The binder covers a long, mostly helical surface lined with aromatic and aliphatic side chains, with a few polar and acidic residues among them. This surface belongs to a WXG100 family type VII secretion target from Floccifex.

Target sequence: MLQISYEDVSQYANQMSALKLQMMDTFSQIQMQMNSIMDIWNSPASIKFQEEFQLLVPAFSSFVEIMELYAQFLSQTAFTYKENEEMLTSAIGS

Starting minibinder, 82 residues: MSDKKDKKDKKDKKDKKELSAEEYLKIFKKLDKKGKKIKKELSSEIKRMLKTLKEESKKGFSEELEKAYEIVLENEKLVKKF

Modelled complex:
């Protein structure tokens, strides 16, 4: 239990991927709502806020790319640990 | 078999991608920092929109401003989920 296992790392990788999808869905909802504001509030202020929000879109895209990369590294690490652990168990010949 | 065992070839393939514990921490810190920055900027923008809508309402109210205020409040809830 207190020991880190490849299954624990693999589960963490899956949780990171699920979190990524949840955050993408939430950001998409925010983006839809921000876009709809231009239909009902059209002023220099609302245009400025819309422009500021659009700058966050590529920043969020970069963020989810890094989340995916990290999840892939965790999955690969878990696979490597599993192979090493199986080799050690076989060598011990329990 | 050792060739294709590639298991020796794993040495070549490992050549490109073993991450040390230090590199994992570096990536995690970068991820955490980016997420916090995006959330902070979203929250800041939403707070400024609410303030601006409140000030416009004092000058002259319209149904459009009231509707916009409700939409921004909904976005505030979404950012909390972030």
């Amino acid at each position: 239990m207190l020991q880190i296992s490849y299954e624990d790392v693999s589960q963490y990788a899956n949780q990171m991927s699920a979190l990524k999808l949840q955050m993408m869905d939430t950001f998409s909802q925010i983006q839809m709502q921000m876009n709809s504001i231009m239909d009902i509030w059209n002023s220099p202020a609302s245009i400025k806020f819309q422009e500021e929000f659009q700058l966050l879109v590529p920043a969020f895209s970069s963020f989810v790319e890094i989340m995916e990369l990290y999840a892939q590294f965790l999955s690969q690490t878990a696979f490597t640990y599993k192979e090493n652990e199986e080799m050690l168990t076989s060598a011990i010949g329990s | 078999m050792s060739d294709k065992k590639d298991k020796k070839d794993k040495k070549d393939k490992k050549d490109k991608k073993e991450l040390s514990a230090e590199e994992y921490l570096k990536i995690f810190k970068k991820l955490d920092k980016k997420g916090k920055k995006i959330k902070k900027e979203l929250s800041s923008e939403i707070k400024r929109m609410l303030k601006t809508l409140k000030e416009e309402s004092k000058k002259g109210f319209s149904e459009e401003l009231e509707k916009a205020y409700e939409i921004v409040l909904e976005n505030e809830k979404l950012v909390k989920k972030f």

All structures and outcomes here are computed rather than measured, with each effect drawn from a comparison of predicted interfaces.

In the starting design, which serves as the first lead, the binder's first helix runs from target F73 past F63 and F49 to W41. Its second helix returns along target I40, I37, Q33 and I30.

In simulations of the complex, the variant with M49->F and E64->D is predicted to bind less favorably than the current lead. Binder M49 originally rests against target M34 and F49, and binder E64 against target I40. The variant cannot be placed reliably, so contacts do not reveal which change is responsible.

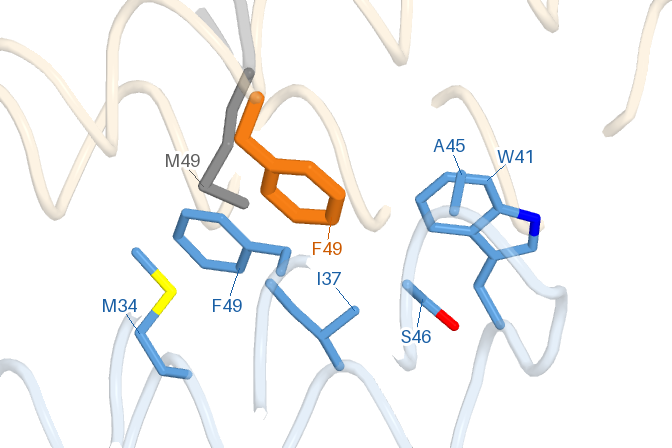
M49->F near target M34, W41 and F49, with the old side chain gray, the new one orange and target residues blue. Each close-up shows one of several predicted models, with close polar atoms joined by dashes; the text counts only contacts that most of the models share.

Adding I71->Y to the binder is expected to leave binding about the same. On the second helix, isoleucine meets target Q33 and I37, whereas tyrosine meets Q29, I30 and Q33 in a different pose. One arrangement seems to substitute for the other, and the lead stays.

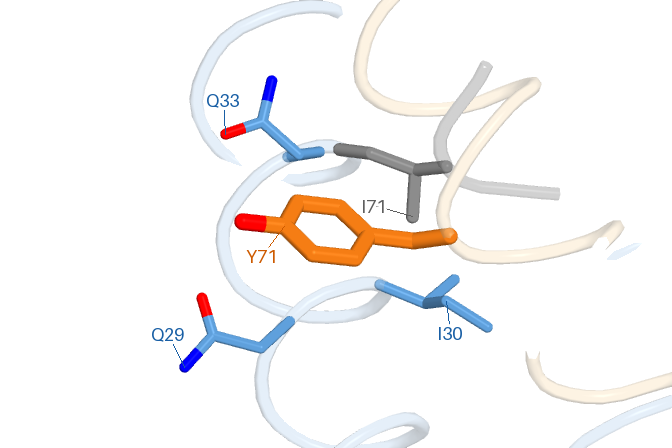
I71->Y with target Q29, I30 and Q33, the old binder overlaid on the new pose.

Judged against the current lead, I71->T confers essentially no change in predicted binding. The pose again differs, with threonine reaching target Q29, I30 and Q33 and hydrogen bonding to Q33. The new bond brings no net advantage, and the change is not kept.

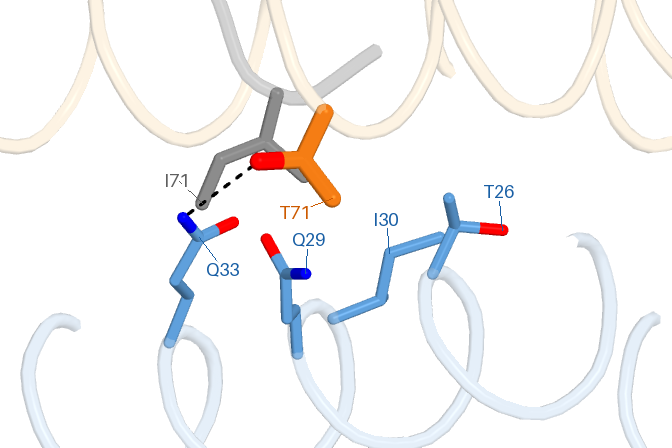
I71->T with target Q29, I30 and Q33, the old binder overlaid on the new pose.

When I71->W and L78->V are introduced, modelled binding is greatly weakened. The changes add bulk beside target Q33 and I37 and remove it beside Q29 and I30. This may spoil the fit of the second helix, but no dependable pose emerges to show it.

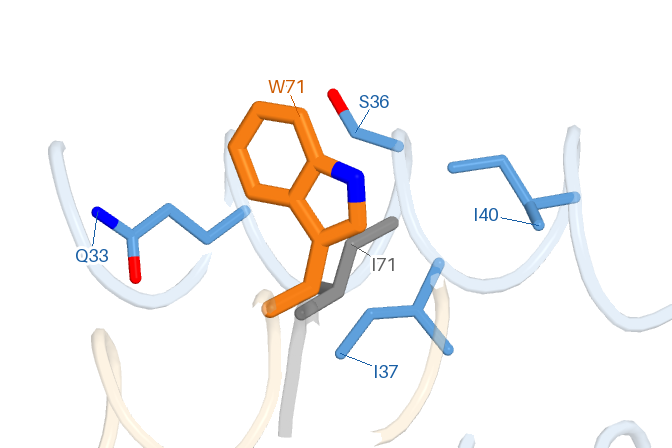
I71->W near target Q33, S36, I37 and I40.

The variant with K16->L and E45->F is predicted to bind more favorably and becomes the current lead. Binder E45, on the first helix, holds a negative charge close to target E52. Phenylalanine removes that charge, keeps contact with target E52 and F53, and reaches M34 and F49, plausibly exchanging repulsion for hydrophobic burial. In a binder loop, L16 brushes target T77, T80 and Y81, where lysine has no steady partner. Binder E56 also gains a hydrogen bond to target S43. Neither change is tested alone.

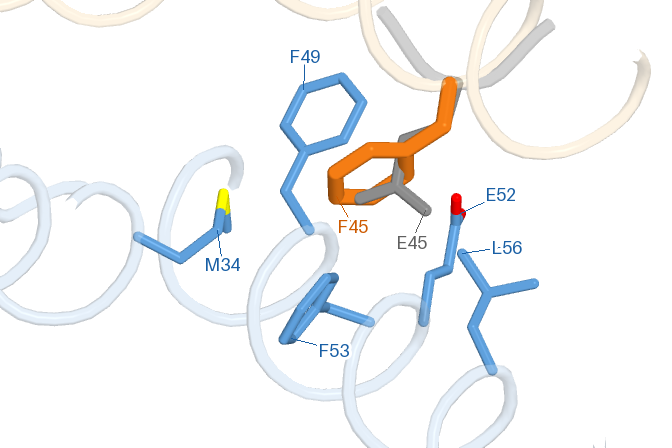
E45->F among target M34, F49, E52 and F53.

Adding N75->L is expected to make binding tighter, and it is carried forward. Asparagine on the second helix touches target I30 and Q33, while leucine touches only I30, probably a better partner for a nonpolar side chain than for an amide. Packing also adjusts elsewhere: binder I38 and L42 gain target F60, although L42 loses target F27.

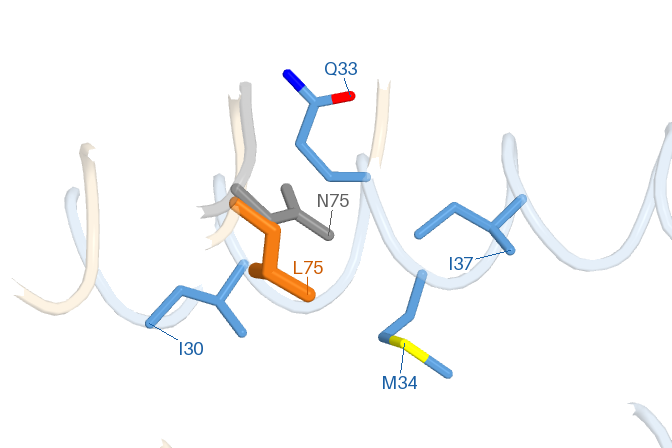
N75->L near target I30, Q33, M34 and I37.

Compared with the current lead, L31->M with E64->R confers no appreciable change in predicted binding, and neither is kept. Methionine retains target M16, I66 and M67 while trading F63 for Y70. Arginine hydrogen bonds to the backbone of target I40, a residue the glutamate only grazes, but the pair yields no net gain.

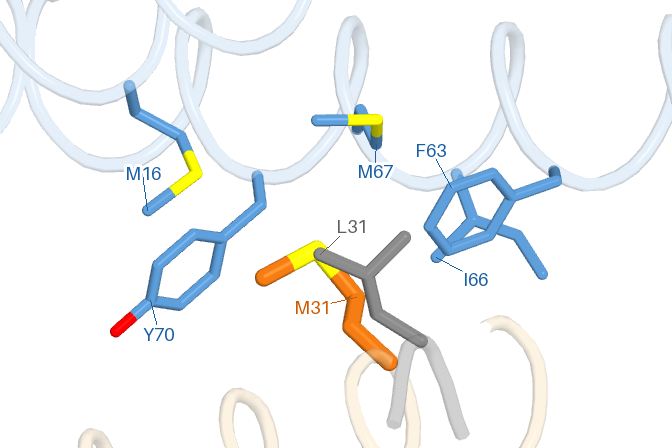
L31->M among target M16, F63, I66, M67 and Y70.

When E41->M, E56->L and I71->F enter the current lead, computed binding is weakened. Methionine keeps the contact with target L56, and phenylalanine lies along target S36, I37 and I40. Leucine still touches target W41 but cannot make the glutamate's hydrogen bonds to W41 and S43. That loss may matter, as may the departure of binder I38 and L42 from target F60.

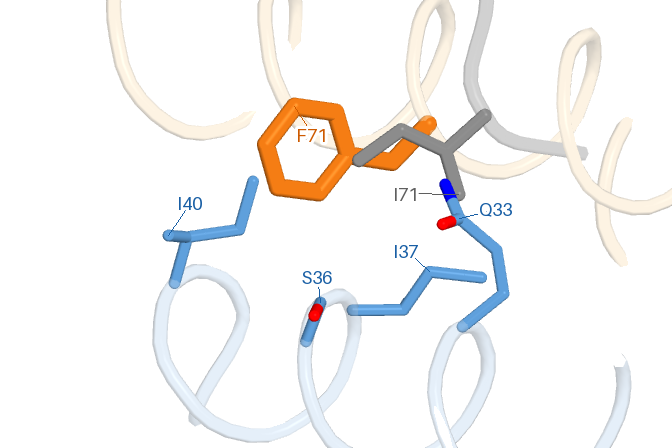
I71->F beside target Q33, S36, I37 and I40.

In simulations, the E74->F variant is predicted to bind less favorably than the current lead. Glutamate scarcely reaches target Q33, whereas phenylalanine engages T26 and I30 and the pose shifts. On the first helix, binder Y24, I27 and L31 lose target L74, Y70 and M16, respectively. Other contacts form, but apparently do not repay the disturbance.

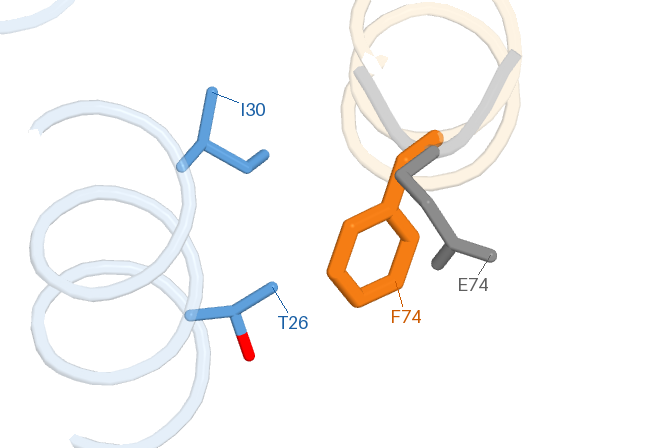
E74->F with target T26 and I30, the old binder overlaid on the new pose.

Adding I71->K is expected to tighten binding, and this variant becomes the current lead. Lysine keeps target S36 and I37, extends to I40, and makes a backbone hydrogen bond with Q33. Binder E74 gains a hydrogen bond to target Q33, and binder L75 reaches target I37. Lysine may suit this partly polar patch because its long stem can pack while its charge stays solvated. Phenylalanine makes similar contacts here, but its companion changes prevent a direct comparison.

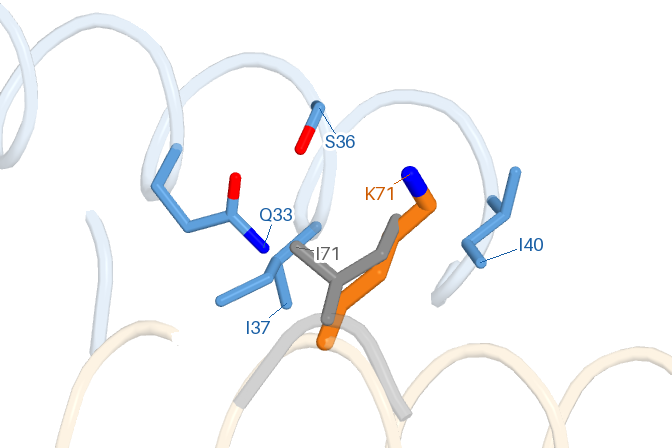
I71->K beside target Q33, S36, I37 and I40.

Judged against the current lead, I38->F, F45->K and E56->W together leave predicted binding about the same and are not kept. In a different pose, binder position 38 moves from target A59 and F60 toward S62 and I66, and position 45 leaves the pocket around target F49 for L55, L56 and A59. Tryptophan meets target W41 and A45 without the glutamate's hydrogen bonds. The rearrangement says little about any one change in the original pose.

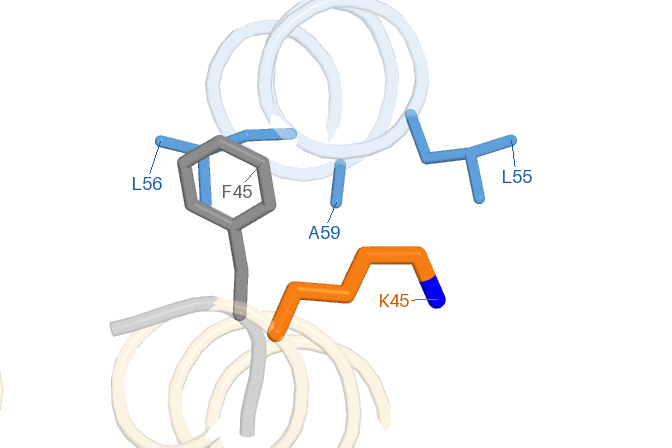
F45->K with target L55, L56 and A59, the old binder overlaid on the new pose.

When R48->K, L53->P and E64->Y are introduced, predicted binding falls sharply. In the lead, binder R48 forms a salt bridge with target E52, binder L53 rests on target W41, and binder E64 skims target I40. Proline could disrupt the first helix, but the variant has no trustworthy pose and the cause remains open.

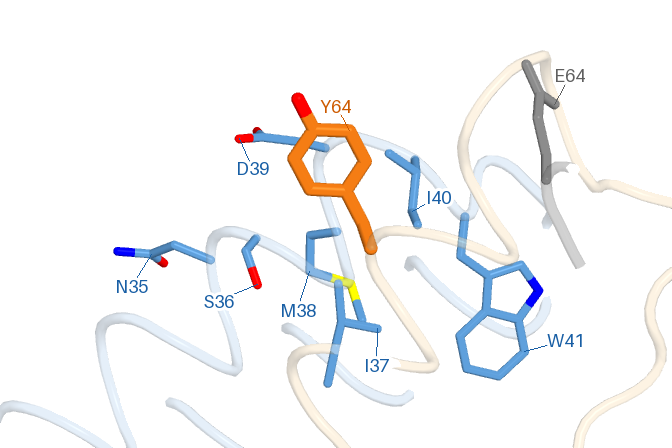
E64->Y near target D39, I40 and W41, the variant overlaid on the earlier design's pose.

The T52->E variant is computed to bind about as favorably as the current lead and is set aside. Glutamate preserves the threonine's contacts with target W41 and F49 and adds A45, while binder E74 loses its hydrogen bond to target Q33. Gain and loss may cancel.

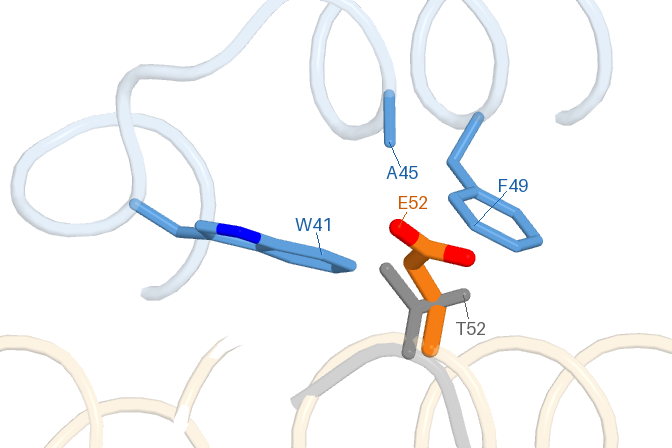
T52->E beside target W41, A45 and F49.

Adding L53->W is expected to make binding weaker. Leucine sits against target W41, but tryptophan meets F49 instead, in a different pose. The larger ring may not fit the space that leucine occupies.

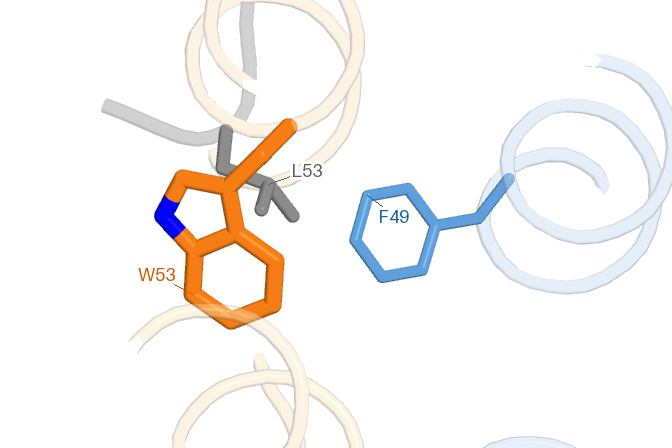
L53->W with target F49, the old binder overlaid on the new pose.

Relative to the current lead, F28->L confers no real change in modelled binding and is not adopted. Phenylalanine only grazes target Y70, and leucine only grazes M16, so this first-helix position seems to contribute little in this setting.

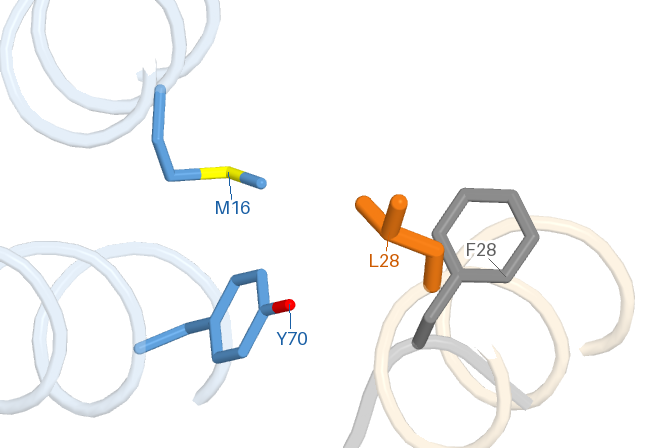
F28->L near target M16 and Y70.

When L31->I, E41->A and F82->L are introduced, predicted binding improves, and all three are carried forward. Isoleucine keeps target M16, F63 and M67 and exchanges I66 for Y70. Alanine largely withdraws from target L56, taking a charge away from a hydrophobic neighbor. The terminal leucine keeps target M23 and F27 and trades F63 for T26 and I30. Binder Y24 and F28 now reach target Y12, and F28 also settles on target M16. A better overall fit is plausible, though no single change can be credited.

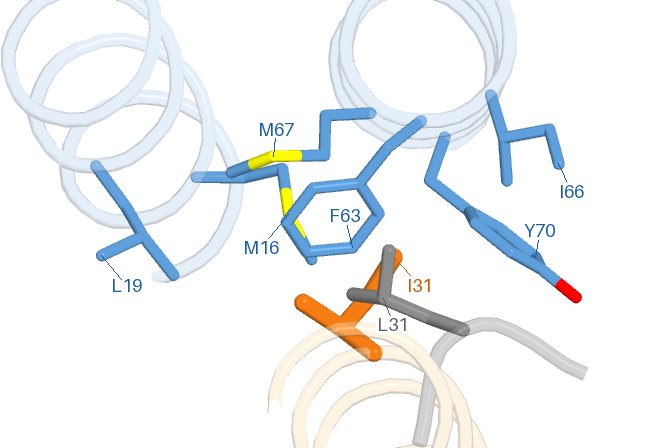
L31->I among target M16, F63, I66, M67 and Y70.

In simulations, the variant with F28->A, L42->T and M49->L is predicted to bind far less favorably than the current lead. Alanine gives up target Y12, Q15 and M16 for Y70, threonine hardly reaches target F60, and leucine keeps target W41 and F49 but loses M34 and I37. Thinner packing along the first helix probably explains the drop, with each change's share unknown.

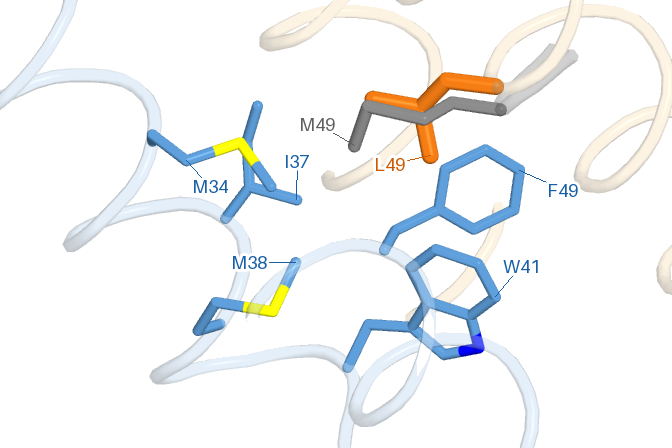
M49->L among target M34, I37, W41 and F49.

The best design carries K16->L, L31->I, E41->A, E45->F, I71->K, N75->L and F82->L, and is predicted to bind far better than the starting design.

Final sequence: MSDKKDKKDKKDKKDLKELSAEEYLKIFKKIDKKGKKIKKALSSFIKRMLKTLKEESKKGFSEELEKAYEKVLELEKLVKKL

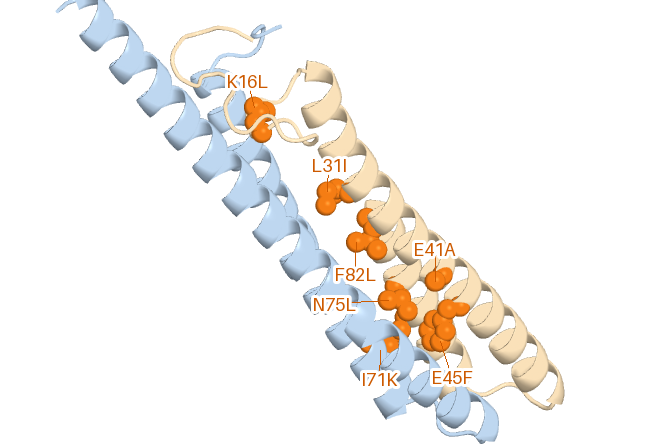
The final complex, with the target pale blue, the binder pale orange and side chains that differ from the start as orange spheres.

The predictions favor a continuous hydrophobic face on the binder's first helix: aromatic Y24 and F28 at target Y12, aliphatic I31, I38 and L42 around target F60 and F63, and F45, M49 and L53 across target M34, F49 and W41. On the second helix and its tail, they favor leucines at 75, 78 and 82 around target I30, and a long-stemmed lysine at 71. Polar contacts complete the interface, with binder R48 paired to target E52, binder E56 to target W41 and S43, and binder E74 to target Q33. The evidence is most direct for binder L75 and K71, each introduced alone.

The predictions disfavor bulky aromatics at binder positions 53 and 74. Less certainly, because the changes come in groups, they also weigh against an acid facing target E52, a proline within the first helix, and trimming the side chains at binder positions 28, 42 and 49 together.